The target is Type II secretion system protein GspE N-terminal domain-containing protein, from a Nitrospiraceae bacterium.

Target sequence: MDNPILFGRFLVREGKISEKELLEVSKIQTEINRSFAVVALEGGFIGPEDFKAAIAYQRQKGIRFRDALTELKIADDETVGKIDKAQKDNAVRLGELLVKRGAITEEGLGDALNDFKEKGTVGYGE

Starting minibinder sequence: QRSREALIYEQYFNIFRSFYLRRREYSPEERRWFREVARFLIEEAEKAGASAAVLREFRRFARRI

Predicted complex (target, then binder):
């Protein structure tokens, strides 16, 4: 709901990228960024049997995957924090993908981020 | 409004996609684990009331792991 979508729309409105480029990169970003559960398993923080137990518990209780880990005592708060940090550290940002794909230069991204911080929400009204 | 089925679909599809995209980085033992996890997720989706169309898509995707 917040900033990443607004920044992409800002870039299109400012003519820095096309609508097509925004849609393509946003889809790629969604496809490559891993959920907390994936990071927990792929990062070796939990094993496959614990992963399955947490998934089943989550379905039964209607709670978040991370809360299933702590309620089942599969992971403590410290471990959950490490998984959360790993997820954030591995996430690819929209701007990074735009630069990598040649839609905007690194300098152009920097300028646009500064403009967005100055104009973003204040400039909504035109 | 989002339904429980929609939320489960989004989460499970993200897991399937992640396993597929990184499949070449996994050891044979890890791939075996992830195929077992994928089968388990399909069973859990059935228990959560996923439609036949959703389950068919999950099964199709799981075969690629």
């Amino acid at each position: 709901m917040d900033n990443p979508i607004l920044f992409g729309r800002f870039l299109v409105r400012e003519g820095k990228i096309s609508e097509k480029e925004l849609l393509e990169v946003s889809k790629i970003q969604t496809e490559i960024n891993r959920s907390f559960a994936v990071v927990a398993l792929e990062g070796g923080f939990i094993g496959p049997e614990d992963f399955k137990a947490a998934i089943a518990y989550q379905r039964q209780k209607g709670i978040r995957f991370r809360d299933a880990l702590t309620e089942l005592k599969i992971a403590d708060d410290e471990t959950v924090g490490k998984i959360d940090k790993a997820q954030k550290d591995n996430a690819v940002r929209l701007g990074e993908l735009l630069v990598k794909r040649g839609a905007i230069t690194e300098e152009g991204l920097g300028d646009a981020l500064n403009d967005f911080k100055e104009k973003g929400t204040v400039g909504y009204g035109e | 409004q989002r339904s429980r089925e929609a939320l489960i679909y989004e989460q499970y599809f993200n897991i399937f996609r992640s396993f597929y995209l990184r499949r070449r980085e996994y050891s044979p033992e890890e791939r075996r684990w992830f195929r077992e996890v994928a089968r388990f997720l399909i069973e859990e989706a059935e228990k959560a009331g996923a439609s036949a169309a959703v389950l068919r898509e999950f099964r199709r995707f799981a075969r690629r792991i």

All structures and effects on binding are computed rather than measured, and reflect how a predictive model judges the interface.

## Variant 1: R22A and E36N

Introducing R22A and E36N into the starting binder, the initial parent, makes predicted binding much weaker. In the parent, Arg22 of helix 1 lies against target Arg34 despite their like charges, and Glu36 of helix 2 forms a salt bridge with target Lys52 near target Glu49. The variant cannot be placed reliably on the target, so its contacts offer no explanation. The parent is retained.

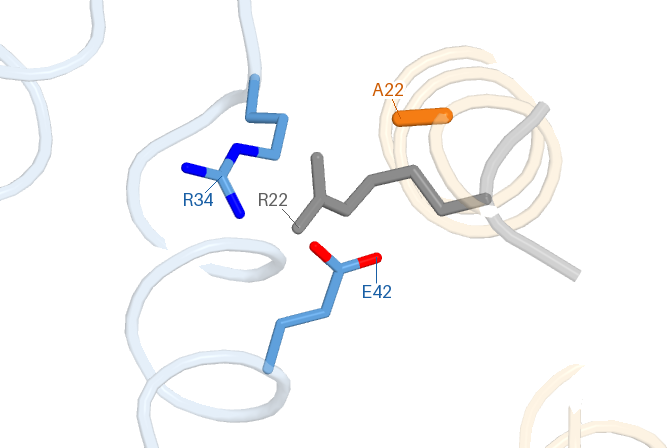
R22A, with the variant overlaid on the parent's pose, showing the old side chain in gray, the new one in orange, and target Arg34 and Glu42 in blue. In every panel, a dashed line is a polar contact in that particular model; the text counts only contacts that most of the models share.

## Variant 2: I8L and F34Y

With I8L and F34Y, predicted affinity increases. In binder helix 1, Ile8 has no consistent partner, whereas Leu8 reaches target Gln58. In helix 2, Tyr34 preserves the packing of Phe34 against target Leu41. Leucine's different branching may fit the surface better, although the added tyrosine hydroxyl could also contribute. Both mutations are carried forward.

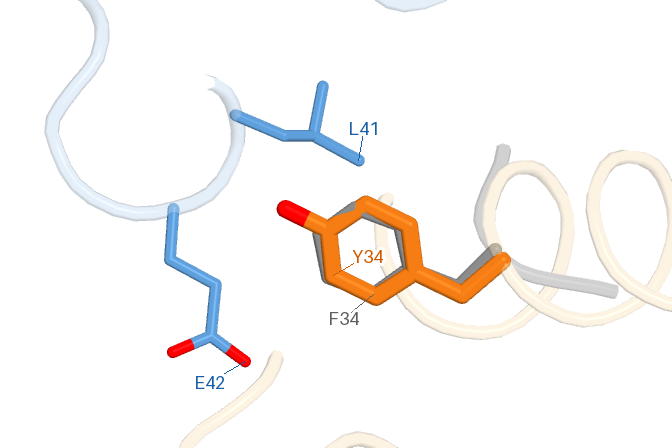
F34Y beside target Leu41 and Glu42.

## Variant 3: L21M and R22E

The helix 1 pair L21M and R22E sharply decreases predicted affinity. The parent's Leu21 and Arg22 rest against target Ile32 and Arg34, respectively, but the variant has no dependable binding orientation. Glutamate might seem a natural partner for target Arg34, yet no benefit emerges in this combination. Together with variant 1, this suggests that position 22 is sensitive to more than charge. Neither mutation is kept.

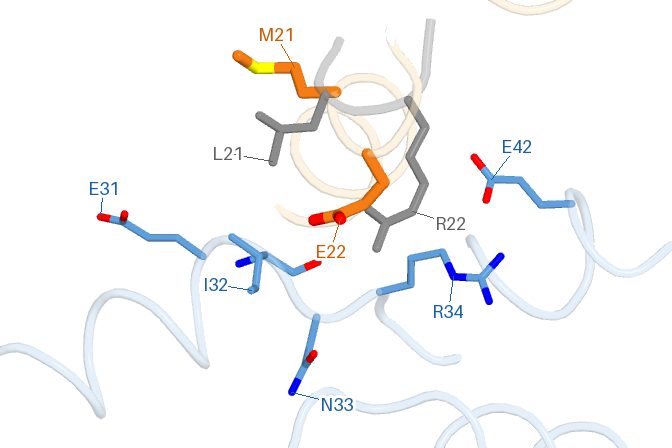
R22E and L21M, with the variant overlaid on the parent's pose, near target Glu31, Ile32, Asn33, Arg34 and Glu42.

## Variant 4: S18A and A48F

Predicted binding is essentially unchanged by S18A and A48F. In helix 1, binder Ala18 contacts target Val38 as serine does, suggesting that the hydroxyl is dispensable. In helix 2, Phe48 meets target Arg59 as alanine does, and the much larger ring finds no additional partner. The parent stays in place.

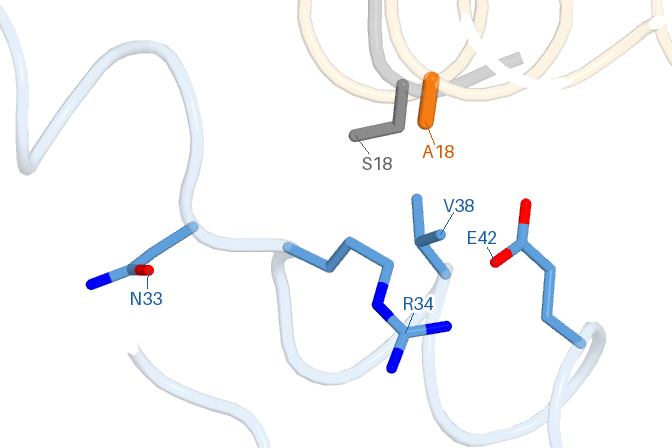
S18A with target Asn33, Arg34, Val38 and Glu42.

## Variant 5: R22H and W33Q

Combining R22H with W33Q gives stronger predicted binding. Binder His22 still lies against target Arg34 but, being largely neutral, avoids the pairing of positive charges. In helix 2, Gln33 takes over tryptophan's contact with target Pro48. Binder Glu25 gains a salt bridge to target Arg34 and binder Leu8 reaches target Arg59, while binder Asn14 loses its hydrogen bond to the backbone of target Ser35. Relieving repulsion while preserving packing is a plausible explanation, though neither mutation is tested alone. This variant becomes the parent.

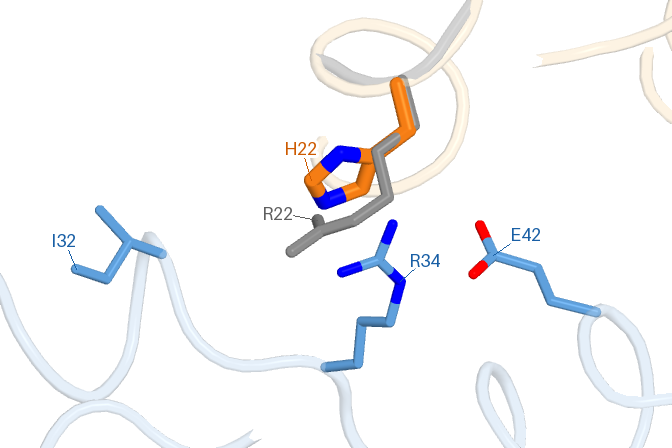
R22H among target Ile32, Arg34 and Glu42.

## Variant 6: R4Q and F40Y

R4Q and F40Y leave predicted affinity about the same. Early in binder helix 1, Gln4 only grazes target Gly62, against which Arg4 rests. In helix 2, Tyr40 maintains the ring's contacts with target Lys52 and Ile55 and adds a hydrogen bond to the Lys52 backbone. The gain and loss may cancel, or both may be minor. The mutations are not adopted.

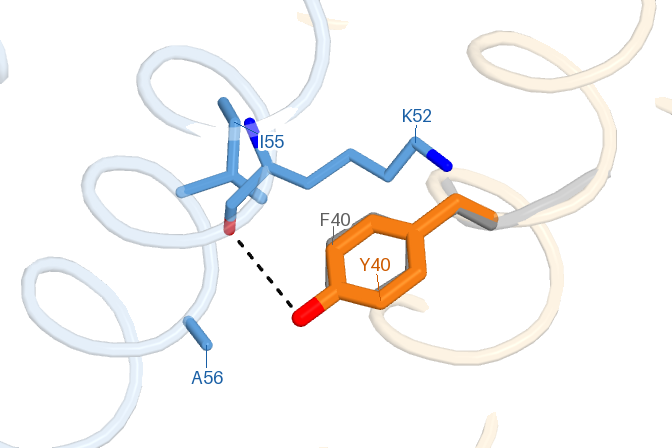
F40Y next to target Lys52, Ile55 and Ala56.

## Variant 7: E36I and E44L

When helix 2 carries E36I and E44L, predicted binding is weaker. These hydrophobic replacements remove the salt bridges from binder Glu36 to target Lys52 and from binder Glu44 to target Arg59. Ile36 scarcely reaches the lysine, and Leu44 contacts only target Ile55 and Ala56. Binder Leu8 and Phe40 also lose contact with target Gln58 and Ile55, respectively. This basic stretch of the target appears to prefer an acidic partner, and the parent is retained.

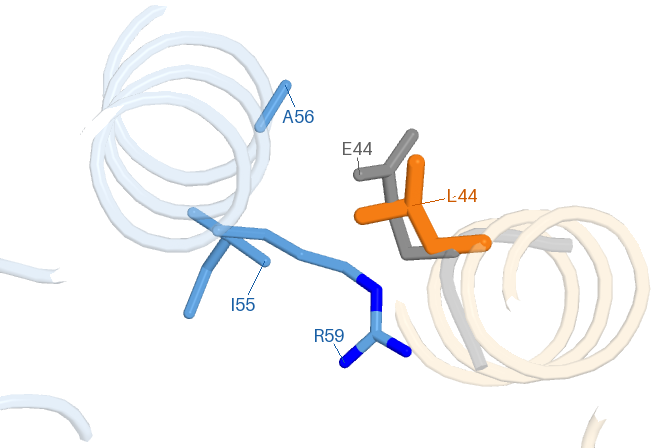
E44L with target Ile55, Ala56 and Arg59.

## Variant 8: Y34W and E44T

Y34W together with E44T decreases predicted affinity. Binder Trp34 covers target Leu41 and Glu42 as Tyr34 does. The short, neutral Thr44, however, only brushes target Arg59, giving up the salt bridge and the packing against target Ile55 and Ala56. Binder Lys47 also leaves Arg59, and a new salt bridge to that arginine from binder Glu5 apparently does not compensate. The contacts implicate position 44, without excluding a cost from the bulkier tryptophan. Both mutations are dropped.

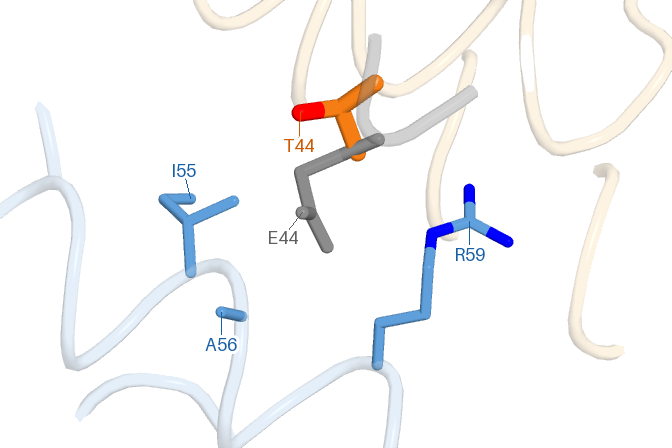
E44T near target Ile55, Ala56 and Arg59.

## Variant 9: N14Q and E44D

With N14Q and E44D, predicted binding is comparable to the parent's. In binder helix 1, Gln14 loses the hydrogen bond from Asn14 to target Ser35 and only skims that residue and target Asn33. Binder Asp44 no longer reaches target Ile55 or Ala56, but keeps the packing and salt bridge with target Arg59. Set against leucine and threonine, this suggests that charge matters more than length at position 44. The parent is unchanged.

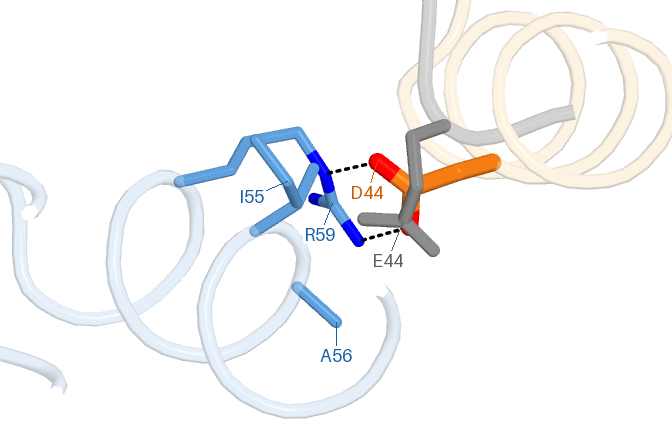
E44D beside target Ile55, Ala56 and Arg59.

## Variant 10: F40Q and K47E

The helix 2 mutations F40Q and K47E have little effect on predicted affinity. Binder Gln40 stays against target Lys52 but loses target Ile55. Glu47 removes the like-charge pairing of Lys47 with target Arg59 without establishing a stable contact. Binder Glu36 separates from target Glu49 and Lys52, and binder Glu44 from target Ile55. Reduced repulsion may offset the lost attractions. Neither mutation is carried forward.

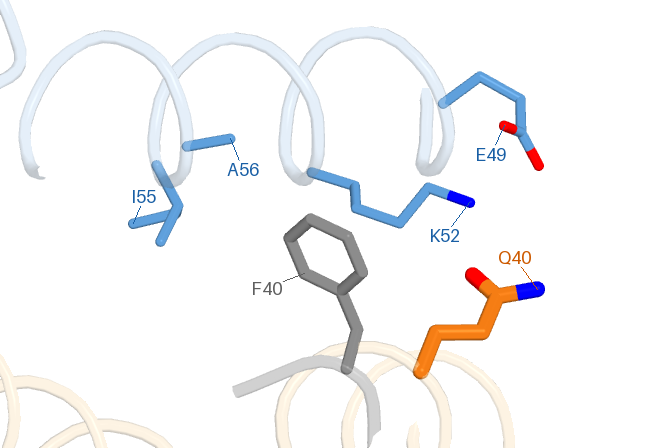
F40Q with target Glu49, Lys52, Ile55 and Ala56.

## Variant 11: R17K and F19Y

R17K and F19Y, both in helix 1, yield weaker predicted binding. Binder Lys17 forms a salt bridge with target Glu31, where Arg17 simply packs. Binder Tyr19 contacts target Glu42 instead of target Leu41, the partner of Phe19. The hydroxyl may draw the ring away from a favorable hydrophobic contact, at a cost the new salt bridge does not repay. The parent is kept.

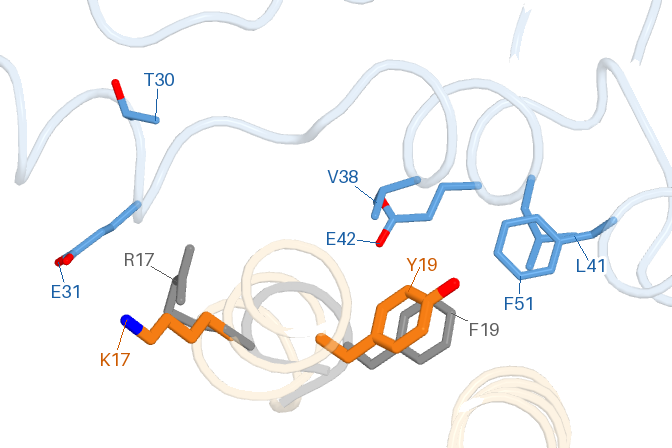
F19Y and R17K with target Thr30, Glu31, Val38, Leu41, Glu42 and Phe51.

## Variant 12: K47L and A48V

After K47L and A48V, predicted affinity holds roughly steady. Both new side chains in binder helix 2 lie against target Arg59, as their predecessors do. Leu47 removes a positive charge near that arginine with no evident benefit, so this repulsion is probably mild. The variant does not replace the parent.

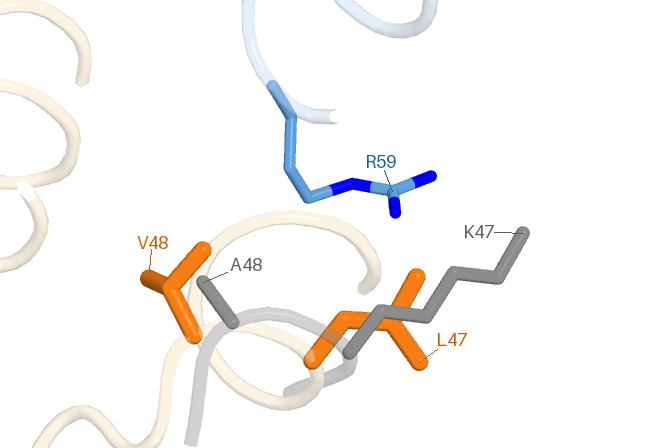
K47L and A48V beside target Arg59.

## Variant 13: R4I and V37L

Pairing R4I with V37L produces no appreciable change in predicted binding. In binder helix 2, Val37 contacts target Phe51, and the larger Leu37 extends to target Leu41, Pro48 and Lys52 as well. However, binder Ile4 disengages from target Gly62, binder Leu8 from target Arg59, and binder Glu36 from target Glu49 and Lys52. Broader local packing may be balanced by these losses, and the parent remains.

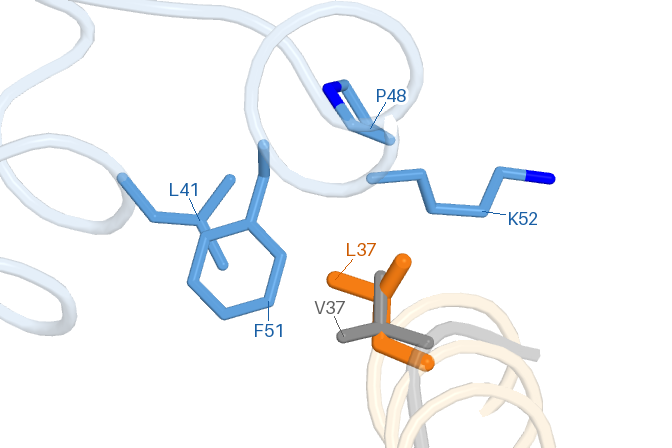
V37L among target Leu41, Pro48, Phe51 and Lys52.

## Variant 14: S18A and K47E

S18A and K47E, now combined, leave predicted affinity near that of the parent. Binder Ala18 again preserves the contact with target Val38. This time binder Glu47 forms a salt bridge with target Arg59, and binder His22 gains a hydrogen bond to target Glu42. Packing is lost between binder Glu44 and target Ile55 and Arg59, and between binder Leu8 and target Gln58, so the variant seems merely to exchange interactions. It is set aside.

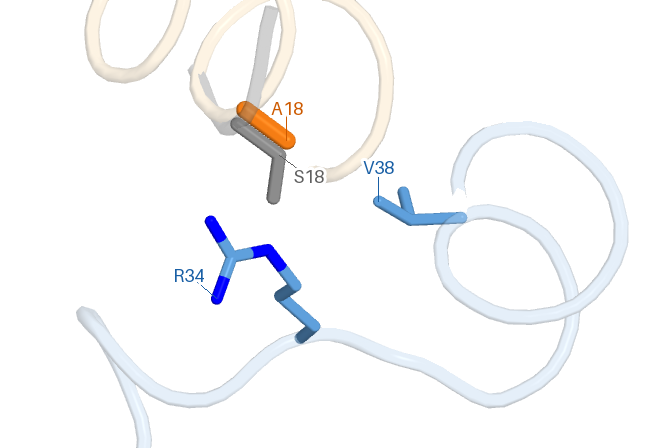
S18A near target Arg34 and Val38.

## Variant 15: R17F and F40E

With R17F and F40E, predicted binding is far weaker. The binder shifts on the target, and Phe17 meets target Thr30, whereas Arg17 contacts target Glu31. Binder Glu40 forms a salt bridge with target Lys52, which binder Val37 now also touches, but binder Glu36 loses its own bridge to that lysine. Neither position 40 nor Glu44 still covers target Ile55. Because variant 10 tolerates similar losses, the charge at 40 or the ring at 17 may be responsible. Neither is retained.

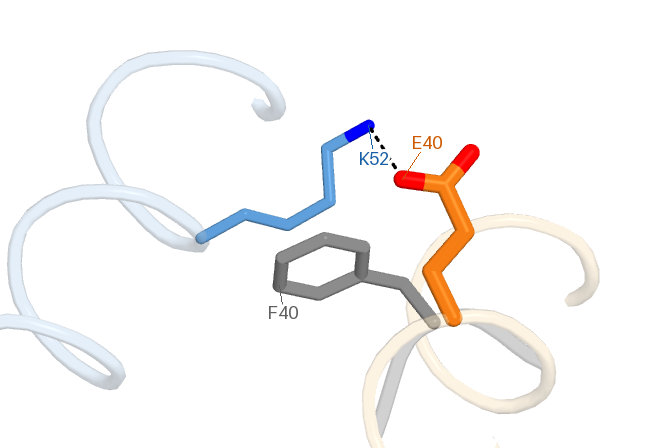
F40E beside target Lys52, with the parent binder overlaid on the new pose.

## Variant 16: Q1S and L21T

Q1S and L21T together increase predicted affinity. The binder's N-terminal residue has no persistent target contact as either glutamine or serine. In helix 1, Leu21 of the current parent only grazes target Glu31, whereas Thr21 hydrogen bonds to its backbone and lies against target Ile32. Binder His22 also gains contact with Ile32. Threonine, offering a hydroxyl and a methyl group on a short side chain, probably suits this mix of polar backbone and hydrophobic surface. Both mutations pass into the new parent.

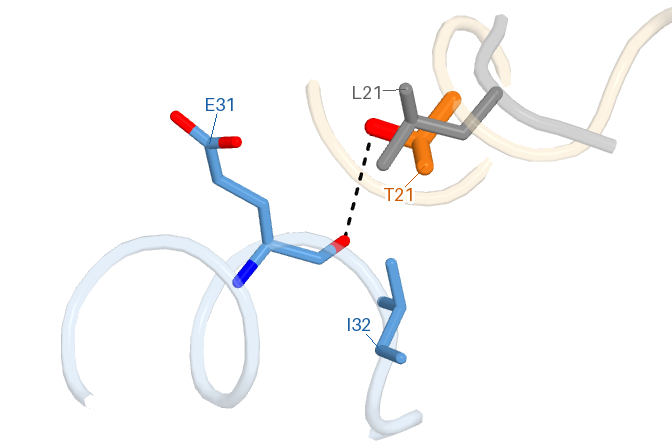
L21T next to target Glu31 and Ile32.

## Variant 17: F19Y and Y34F

F19Y with the reversion Y34F weakens predicted binding. Binder Phe34 keeps tyrosine's contacts with target Leu41 and Glu42, but Tyr19 again leaves Leu41, this time for target Val38. Binder Ile15 loses target Phe51, and binder Glu36 its salt bridge with target Lys52. The resemblance to variant 11 suggests that a hydroxyl is unfavorable at position 19, although each variant carries another mutation. The parent is retained.

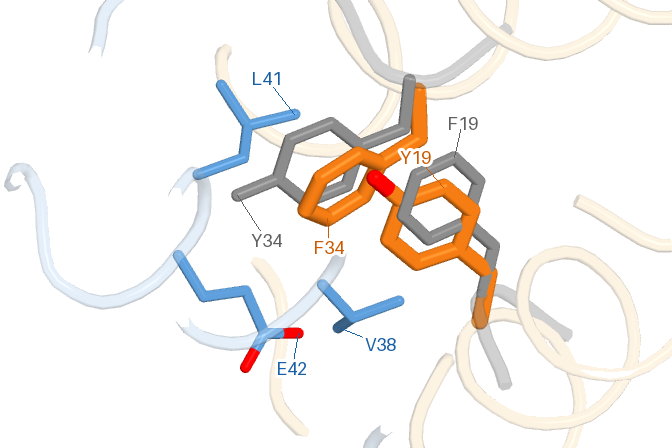
Y34F and F19Y with target Val38, Leu41 and Glu42.

## Variant 18: H22R and Q33R

On introducing H22R and Q33R, predicted affinity decreases. The parent's His22 nestles against target Ile32 and Arg34, hydrogen bonding to the Ile32 backbone and to Arg34. Arg22 gives up these bonds and restores the like-charge pairing, though it gains a salt bridge to target Glu42. Binder Thr21 loses its hydrogen bond to target Glu31 and binder Glu25 its bridge to target Arg34, while binder Asn14 bonds to target Ser35. Binder Arg33 contacts target Pro48 as Gln33 does, so disruption around position 22 is the likelier cause. Neither mutation is kept.

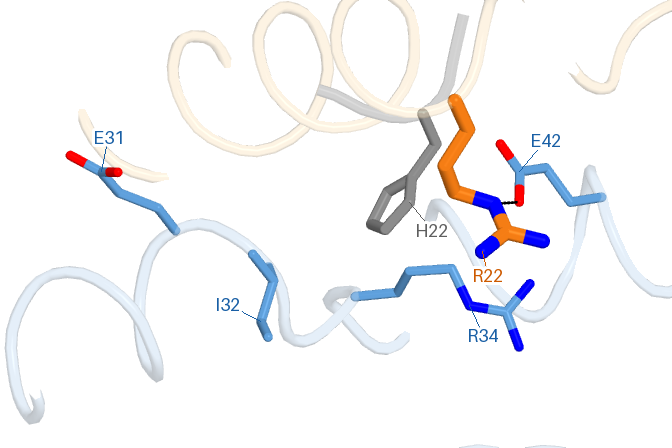
H22R among target Glu31, Ile32, Arg34 and Glu42.

## Final design and target preferences

The best design is variant 16, which carries Q1S, I8L, L21T, R22H, W33Q and F34Y. Its predicted binding is much stronger than that of the starting binder, and its interface is modelled with confidence.

Final sequence: SRSREALLYEQYFNIFRSFYTHRREYSPEERRQYREVARFLIEEAEKAGASAAVLREFRRFARRI

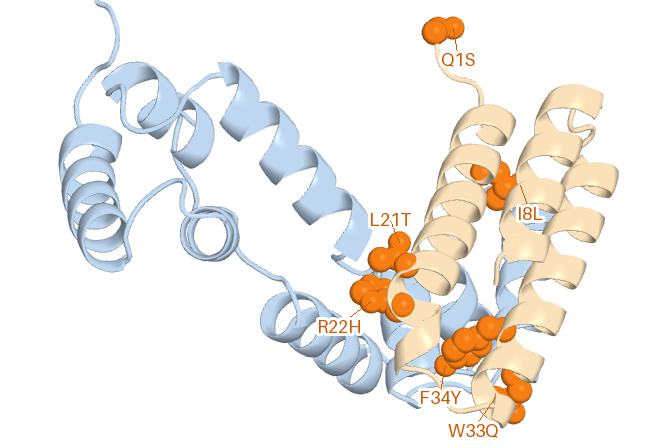
The final complex, with the target in pale blue, the binder in pale orange, and side chains that differ from the start as orange spheres.

Because mutations come in pairs, preferences at individual positions are inferences. The predictions favor a hydrophobic center, in which binder Tyr12, Ile15, Phe19, Tyr34, Val37, Phe40 and Leu41 cover the target's Val38, Leu41, Phe51 and Ile55. Around it, binder Leu8 lies against target Gln58 and Arg59, and binder Gln11 and Tyr26 hydrogen bond to target Gln58 and Glu42, respectively.

Near target Glu31, Ile32 and Arg34, the predictions favor neutral side chains that both pack and hydrogen bond, namely binder Thr21 and His22, supported by the acidic Glu25. Opposite target Arg59, they favor glutamate or aspartate at binder position 44. Binder positions 4, 18, 47 and 48 tolerate the replacements tried, and position 40 accepts tyrosine or glutamine.

The predictions argue against tyrosine at binder position 19, alanine or the charged glutamate and arginine at 22, loss of the acid at 44, and the combination of Phe17 with Glu40. An added salt bridge brings no assured gain in predicted affinity when it comes at the expense of existing packing or hydrogen bonds.